Mutations in a minibinder against a Flammeovirga BLUF domain-containing protein

The target was a BLUF domain-containing protein from Flammeovirga.

Target sequence: MISSYIYSSQTNNEIEVESLRDIQTIAKRENLAHGITGYLTYKKETFIQYIEGPEEDIKQLITNLHNDKRHNIIKSIHFPPKKERVFKDWSMRYIEYDELIEIGFHELLETVFFTVGNKIFDEEQVIQKLNNMLEKIAVTQKNMK

Starting binder sequence: DLEPYRKWRKYLRLMDENIRAGDLEAAKRYGANYLSVLFDMTQEQFERAVKANREDSRREREELRRLQ

A model of the two together, with the target as the first chain:
Amino acid sequence: MISSYIYSSQTNNEIEVESLRDIQTIAKRENLAHGITGYLTYKKETFIQYIEGPEEDIKQLITNLHNDKRHNIIKSIHFPPKKERVFKDWSMRYIEYDELIEIGFHELLETVFFTVGNKIFDEEQVIQKLNNMLEKIAVTQKNMK
Amino acid sequence: DLEPYRKWRKYLRLMDENIRAGDLEAAKRYGANYLSVLFDMTQEQFERAVKANREDSRREREELRRLQ
């Protein structure tokens, strides 16, 4: 079964482009070693990260993220287990903010985090619908290549 | 069938405007409207919307360059 997790975190300081490349390179290597796929994006001192993989490896990664004092987790969503990955070919892809705007994924995630506290949607319903959107996004990206 | 895409753009704009105005409760309501639009799209509607959004984004960047 595949576990998946989306989170938003804030860094203490602006991160330079070269530091972002280093962070992606390390994350890609570590995630590949543990069978974790996903993406990360960074803008305005904020990371948004989606990760998916074996449950125990995801649990360990989440624990490491919470213990990392270089940033603070703002919000997170843990999805129910699934049979297959949504992003099979992405060990950890950095996606430019403009690219995520063009496919709608970045705005979707930011808006989910923004609205969860207003009680218009309950969290479980949003999680299920967001899960369905991840599949639509993956299919759309495949068709556009 | 671009009506879902026009609603997507509309609700994001309204959400952003209300964030800037400091009305976070109105912004959250427009954000929820945006989510409903996206969640209700079929695969075909979403693909058309993404294609339109890419074209509009490229056109907007070109117009900004002309304003220099």
């Amino acid at each position: 079964m595949i576990s998946s997790y989306i989170y938003s975190s804030q860094t203490n300081n602006e991160i330079e482009v070269e530091s972002l490349r280093d962070i992606q390179t390390i994350a890609k290597r570590e995630n590949l070693a543990h069978g974790i796929t996903g993406y990360l994006t960074y803008k305005k001192e904020t990371f948004i990260q989606y990760i998916e993989g074996p449950e125990e490896d995801i649990k360990q990664l989440i624990t490491n993220l919470h213990n990392d004092k270089r940033h603070n987790i703002i919000k997170s969503i843990h999805f129910p287990p699934k049979k297959e990955r949504v992003f099979k070919d992405w060990s950890m892809r950095y996606i430019e903010y403009d690219e995520l705007i063009e496919i709608g994924f970045h705005e979707l995630l930011e808006t989910v985090f923004f609205t969860v506290g207003n009680k218009i949607f309950d969290e479980e319903q949003v999680i299920q619908k967001l899960n369905n959107m991840l599949e639509k996004i993956a299919v759309t990206q495949k068709n556009m290549k | 069938d671009l009506e879902p895409y026009r609603k997507w753009r509309k609700y994001l704009r309204l959400m952003d405007e209300n964030i800037r105005a400091g009305d976070l409760e109105a912004a959250k309501r427009y954000g929820a409207n945006y989510l409903s639009v996206l969640f209700d799209m079929t695969q075909e509607q979403f693909e058309r919307a993404v294609k339109a959004n890419r074209e509009d984004s490229r056109r907007e960047r070109e117009e900004l360059r002309r304003l220099q």

All structures and outcomes below were computed from predicted models of the binding interface, and none was measured.

1. With L38V introduced, the predicted affinity of the binder rose. In the binder's second helix, L38 had rested against target L108, whereas V38 met target M133. A backbone hydrogen bond from binder F39 to target K136 was lost, so the gain may have reflected a better fit of the shorter side chain on this hydrophobic surface. The mutant became the current lead.

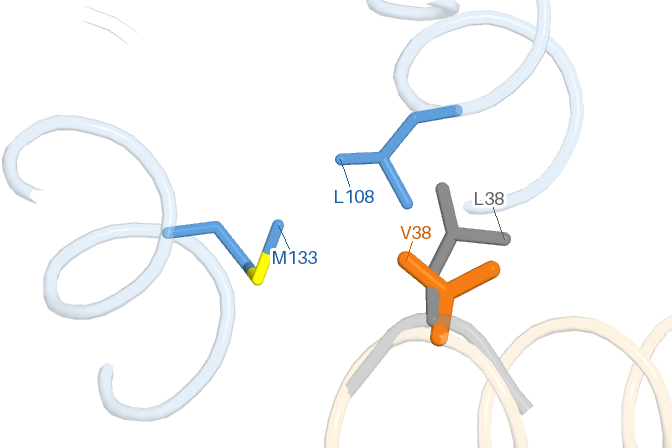
L38V with target L108 and M133; in all close-ups the old side chain is gray, the new one orange and target residues blue. Here and below, any dashes link polar atoms that lie close in one sampled model; the discussion ignores those that don't recur across predictions.

2. After T42S, predicted affinity was about level with that of the current lead. In the loop between the binder's second and third helices, threonine and serine both only grazed target K136, suggesting that the deleted methyl group contributed little. T42 was retained.

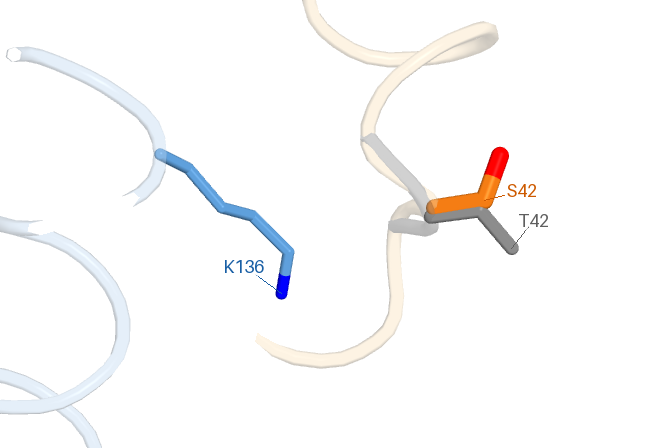
T42S with target K136.

3. For V38W, modelled binding suffered. Tryptophan kept the contact with target M133 and also reached target G104 and L108, but binder W8 lost G104 and binder F39 lost L108. The large ring appeared to displace its neighbors, consistent with a position better suited to valine than to either larger residue. V38 stayed.

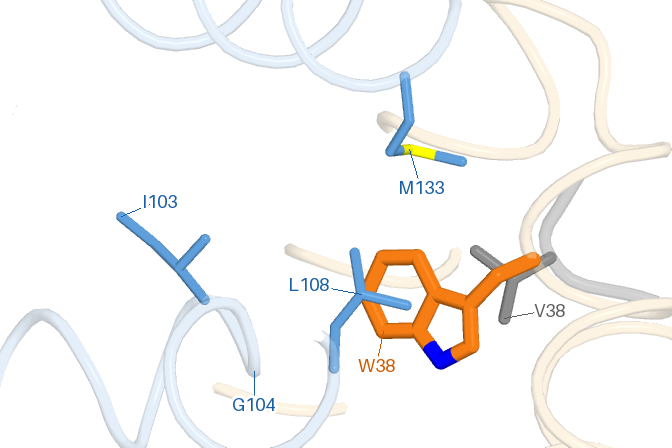
V38W with target I103, G104, L108 and M133.

4. Mutant R58K was predicted to bind about as well as the current lead. R58, in the third helix, had formed a salt bridge with target E102, while lysine made no lasting contact despite having the same charge. That ion pair seemed dispensable, and the mutation was not carried forward.

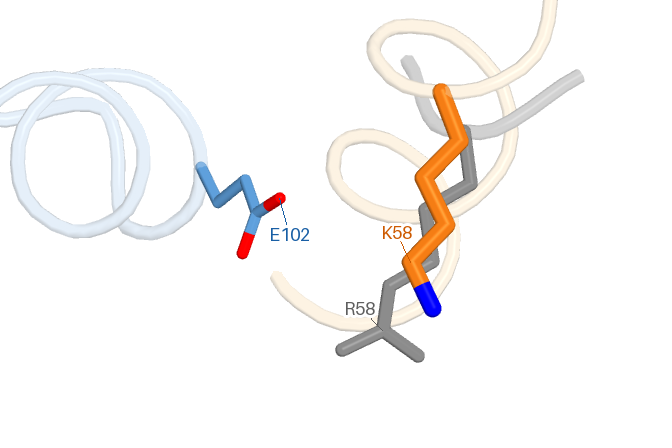
R58K with target E102.

5. With Q43F/R58L, predicted affinity fell sharply. At the start of the third helix, Q43 had hydrogen-bonded to target T140 and the backbone of target K136. Phenylalanine still lay against target K136 and V139 but could form neither bond, and binder F46 and E47 lost their packing with T140. L58 gave up the salt bridge to target E102. Since losing that bridge had been tolerated in R58K, Q43F was the likelier cause, although it was not tested alone. Both mutations were discarded.

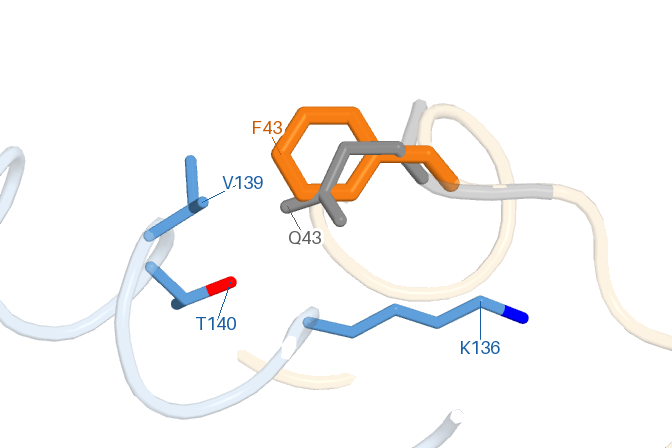
Q43F with target K136, V139 and T140.

6. The K51I mutant was expected to hold the target about as tightly as the current lead. Both side chains at this third-helix position only brushed target M144, so the added hydrophobicity found little to bury. Binder W8, Y34 and F39 lost contacts with target G104, E107 and L108, respectively, at no evident cost. K51 was retained.

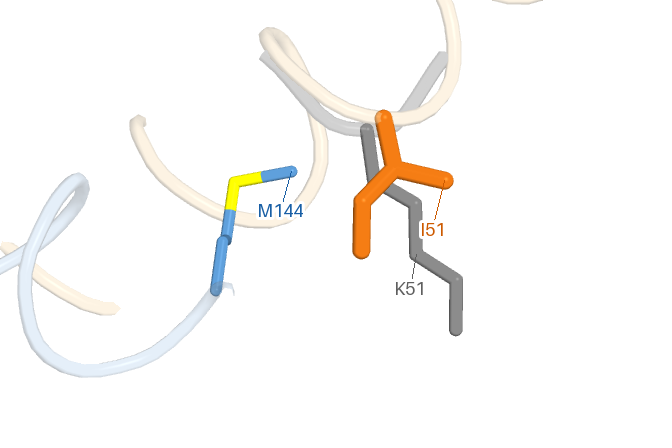
K51I with target M144.

7. With K28R introduced, predicted affinity held roughly steady. In the second helix, K28 had lain against target F114 and N118. Arginine kept both, reached target I120 and hydrogen-bonded to the F114 backbone. These additions brought no net benefit, while binder W8, Y34 and F39 lost the same contacts as in K51I. The current lead was unchanged.

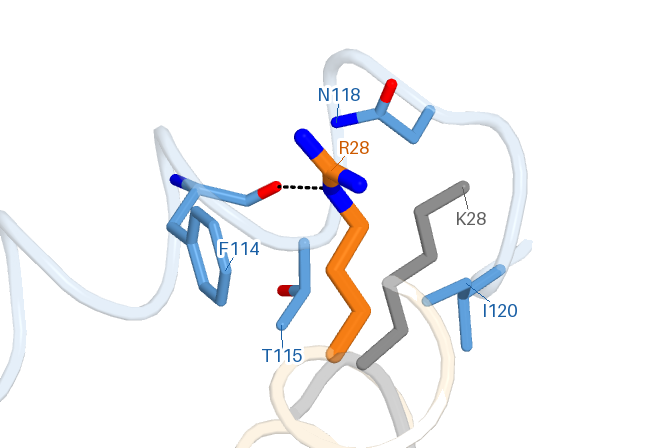
K28R with target F114, T115, N118 and I120.

8. After W8F/K28V, the binder showed a loss in predicted affinity. W8, in the first helix, had touched target G104, and the smaller phenylalanine made no persistent contact. V28 kept target F114 and N118 and added I120. Farther away, binder N53 lost a hydrogen bond to the target I101 backbone, and binder R54 lost its salt bridge with target E102. The G104 contact had vanished harmlessly before, and the loss could not be assigned to either mutation. Neither was kept.

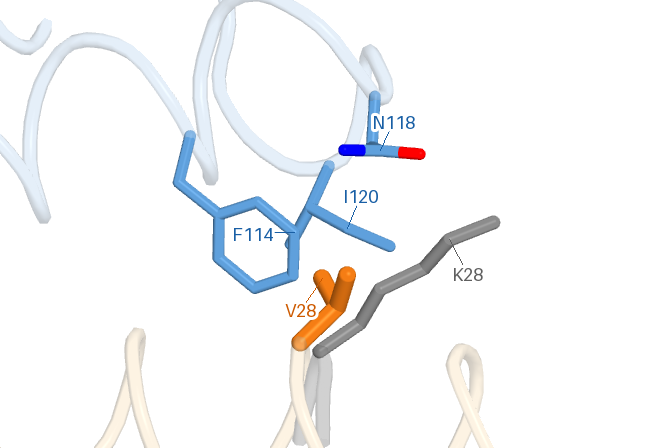
K28V with target F114, N118 and I120.

9. For K28L/L35F, modelled binding weakened. Both second-helix positions gained partners: L28 added target T115 and I120, and F35 added target L108 to the T111, V112, T115 and F121 already met by leucine. Binder Y34 and F39, however, lost target E107 and L130, respectively. The ring at position 35 may have crowded a site that leucine already filled, but the contacts did not settle the cause. The pair was dropped.

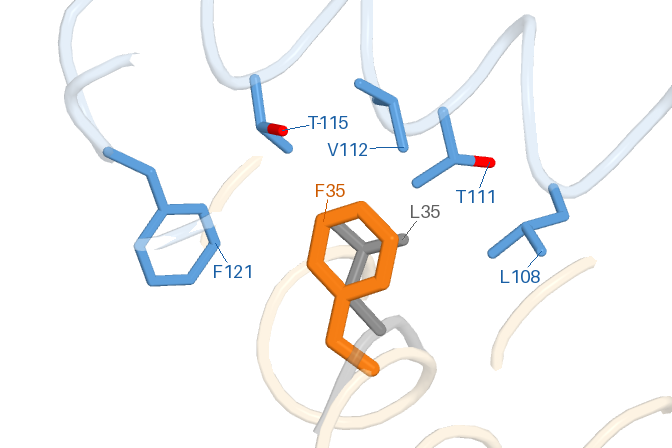
L35F with target L108, T111, V112, T115 and F121.

10. Mutant Q43N/V50M showed diminished binding in the prediction. Asparagine, one methylene shorter than glutamine, kept none of the interactions with target K136, V139 and T140. Farther along the third helix, V50 had met target I103, T140 and M144, while methionine retained only I103. New contacts from binder R54, S57 and R58 to target E102 suggested that the helix had shifted. Either mutation could have been responsible, and neither was adopted.

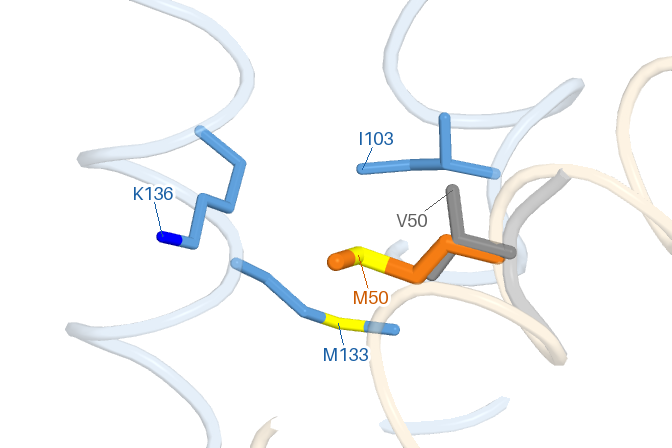
V50M with target I103, M133 and K136, the old binder superimposed on the new pose.

11. With I19R/K28A, predicted affinity rose. R19, in the first helix, lay against target F114 as isoleucine had. A28 kept target F114 and N118 and added I120, and binder L24 also met F114. Binder W8 lost target G104, and binder L12 and Y34 lost target E107. Every other substitution at position 28 had also reached I120, so that contact alone did not explain the gain. Alanine may have allowed a closer approach, though its effect was not separated from that of arginine. Both mutations entered the current lead.

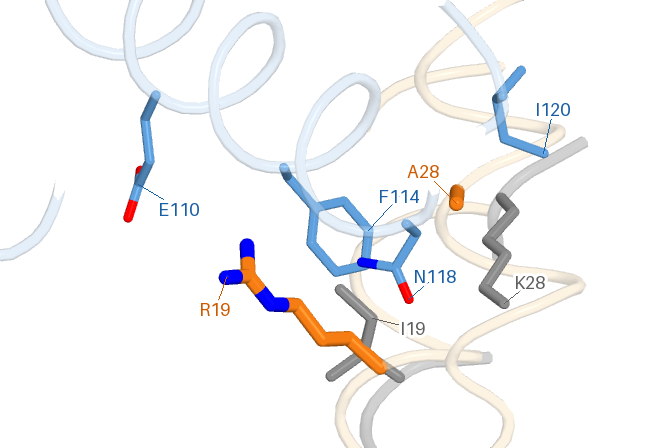
I19R/K28A with target E110, F114, N118 and I120.

12. The F46Y/E47K mutant was expected to bind about as tightly as the current lead. In the third helix, tyrosine preserved the contacts of F46 with target M133, I137 and T140, added K136 and hydrogen-bonded to the target I103 backbone. K47 lost the hydrogen bond from E47 to target N143 and only skimmed T140. The effects may have been small or may have cancelled, and the pair was not kept.

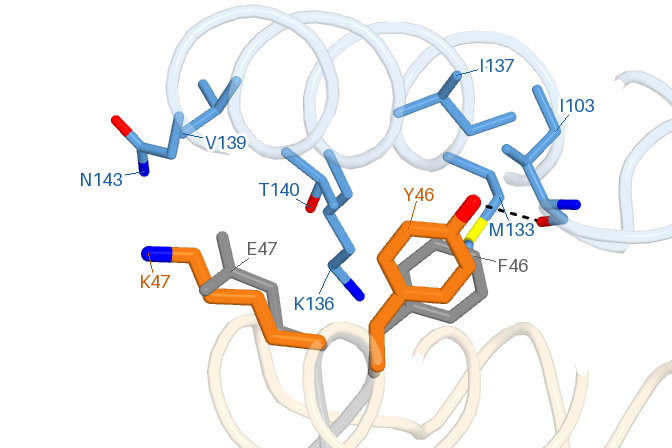
F46Y/E47K with target I103, M133, K136, I137, V139, T140 and N143.

13. With L12H/Y34F introduced, predicted affinity fell. In the first helix, L12 had made only marginal contact with target T111, while histidine settled against target E107. In the second, F34 kept target L108 and T111 and gained E107, but lacked the hydroxyl through which tyrosine had bonded to the L108 backbone. That loss was a plausible cause, although histidine could also have contributed. Both mutations were rejected.

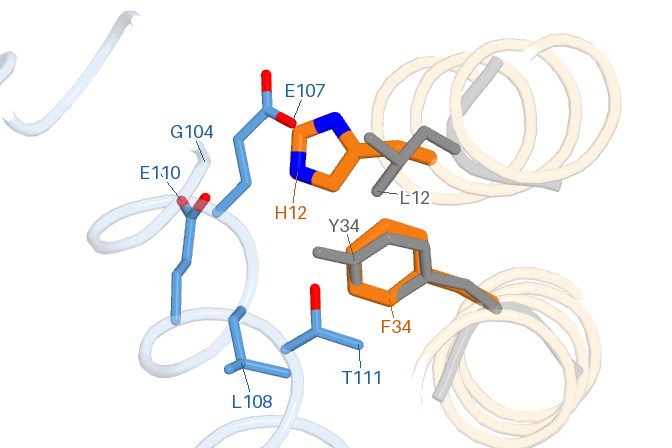
L12H/Y34F with target G104, E107, L108, E110 and T111.

14. After L12Q/F39W, the binder showed a large gain in predicted affinity. Q12 formed a hydrogen bond with target E107, a suitable pairing of an amide with a carboxylate. In the second helix, W39 kept target K129 and M133 and exchanged L130 for F121, bringing its broad ring against an aromatic partner. The surroundings repacked: binder V38 moved from target M133 to L108, binder F46 left M133 and gained target F105 and L108, and binder L35 lost F121. This mutant alone could not apportion the gain. It became the current lead.

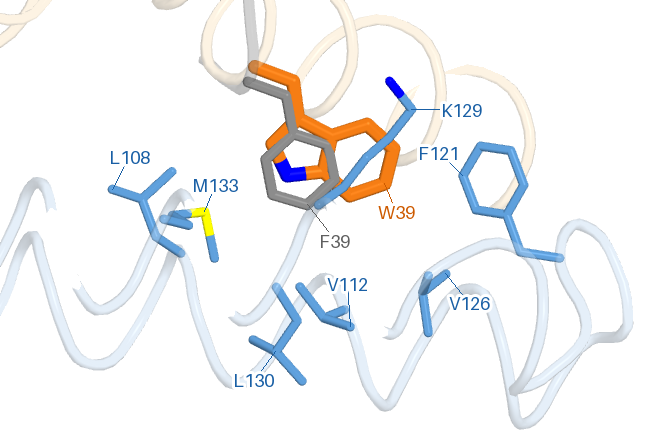
F39W with target L108, V112, F121, V126, K129, L130 and M133.

15. For M15W/L24M, modelled binding suffered greatly. W15, in the first helix, retained the contacts of methionine with target T111 and F114 and extended to E110. M24, in the second, met F114 as leucine had. However, binder A28 lost F114, and binder R19 lost a salt bridge that it made with E110 in the current lead. The bulky tryptophan may have disrupted this cluster, though it was not tested alone. Neither mutation was kept.

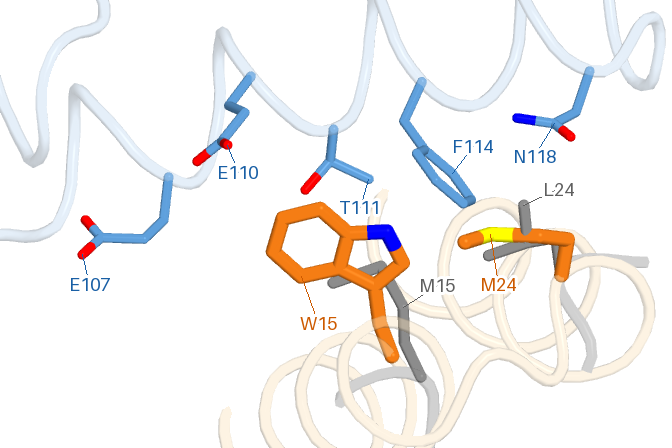
M15W/L24M with target E107, E110, T111, F114 and N118.

16. Mutant W39Y/F46L was predicted to bind far more weakly. No reliable model of the complex emerged, so its contacts could not be assessed. The mutations had shrunk two large side chains together: W39, which lay against target F121, K129 and M133, and F46, which spanned target F105, L108, K136, I137 and T140. Lost hydrophobic packing was a reasonable but unconfirmed explanation. The current lead stood.

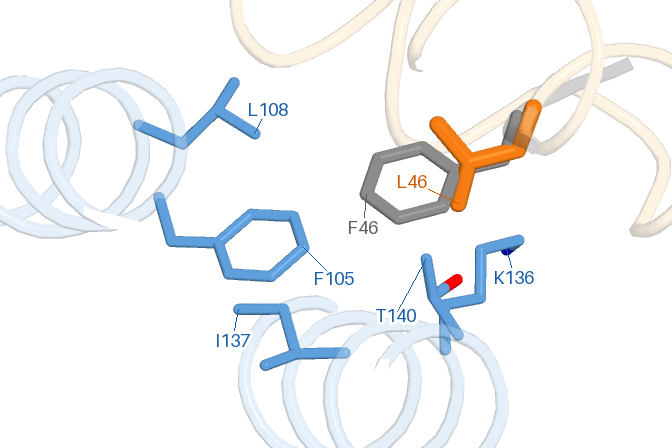
F46L with target F105, L108, K136, I137 and T140, the mutant superimposed on the earlier design's pose.

17. With F46V alone, predicted affinity fell steeply. Valine reached only target M133 and K136, giving up F105, L108, I137 and T140. Binder V50 also lost target I101, and the salt bridge from binder R19 to target E110 disappeared. Together with the tolerated tyrosine and the poor leucine-containing mutant, this suggested that position 46 needed an aromatic ring to fill its site. F46 was retained.

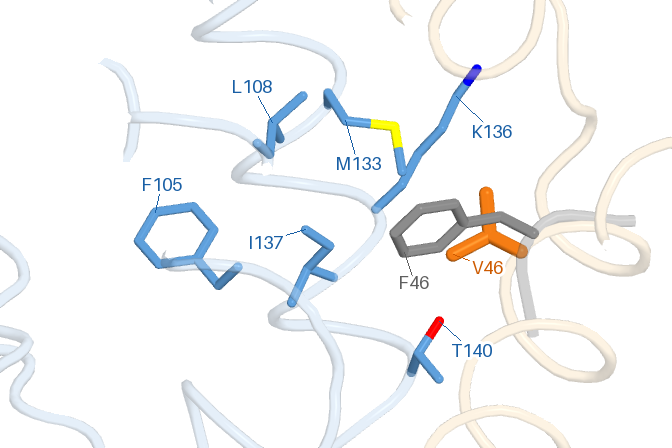
F46V with target F105, L108, M133, K136, I137 and T140.

18. The W39F mutant was expected to hold the target far more weakly. Phenylalanine kept target K129 and M133 and made a backbone hydrogen bond to target K136, but did not reach F121. Binder F46 lost target L108, and binder V50 lost target I101 and F105. Because Q12 remained, this reversion isolated W39 as a major contributor, probably through both its own packing and its effect on the third helix. W39 stayed.

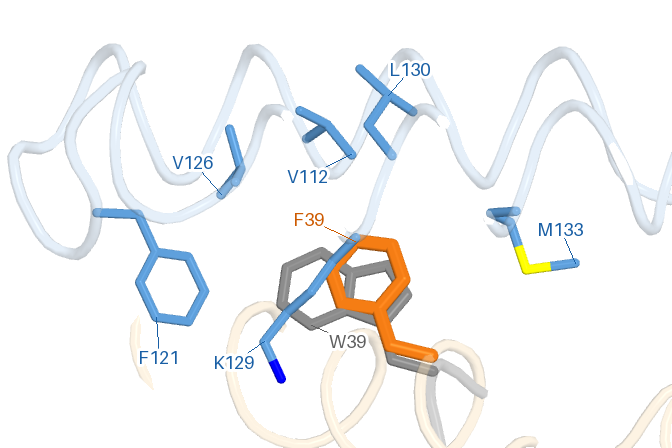
W39F with target V112, F121, V126, K129, L130 and M133.

19. With E47A introduced, predicted affinity was essentially unchanged. E47, in the third helix, had lain against target T140 and N143 and hydrogen-bonded to N143, while alanine only grazed T140. As with the mutant containing K47, losing this bond appeared to cost little. The mutation was not adopted.

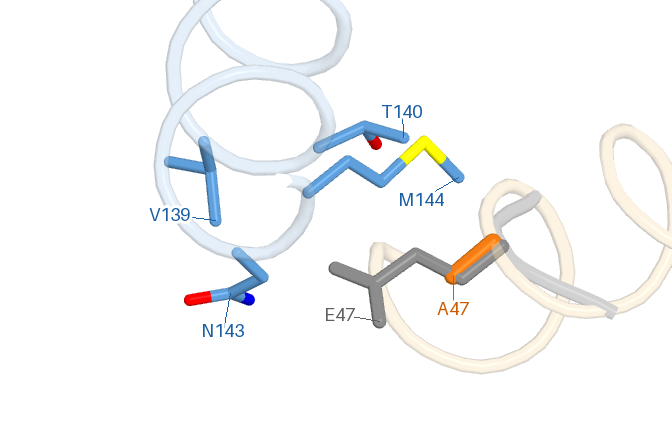
E47A with target V139, T140, N143 and M144.

The best design overall was mutant 14, carrying L12Q/I19R/K28A/L38V/F39W. Its interface was modelled with confidence, and its predicted binding was far better than that of the starting binder.

Final binder sequence: DLEPYRKWRKYQRLMDENRRAGDLEAAARYGANYLSVVWDMTQEQFERAVKANREDSRREREELRRLQ

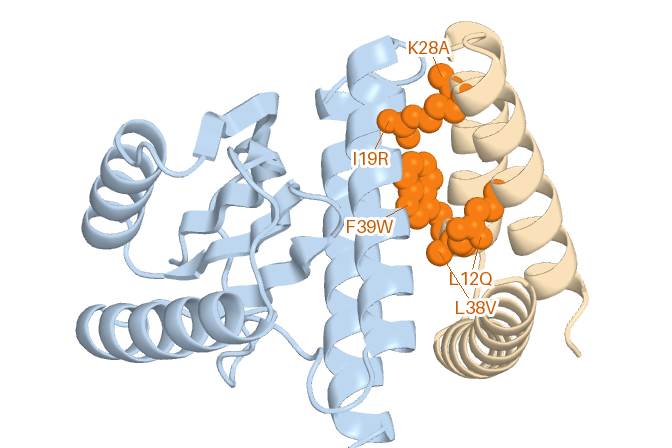
The final complex, with the target pale blue, the binder pale orange and side chains that differ from the start as orange spheres.

Overall, the predictions favored two aromatic anchors on this target's largely helical, hydrophobic surface: binder W39 against target F121, K129 and M133, and binder F46 against target F105, L108 and I137. A compact valine at binder position 38 suited the space beside them. Evidence from paired mutations also supported Q43, with the length and polarity to bond to target K136 and T140, along with L35, V50 and Y34, although the tyrosine's hydrogen bond was absent from the final model. Around target F114, the favored combination was binder M15, R19, L24 and a small A28, with R19 pairing with target E110 and Q12 with target E107; their individual contributions were not resolved.

The predictions argued against shrinking either anchor, placing tryptophan at position 38 and, less certainly, enlarging positions 15 or 35 or removing the hydrogen bonds of Q43. The substitutions tried singly at binder positions 42, 47, 51 and 58 made little difference. Extra contacts alone did not reliably improve predicted binding, which appeared to depend more on side chains that filled their sites without displacing their neighbors.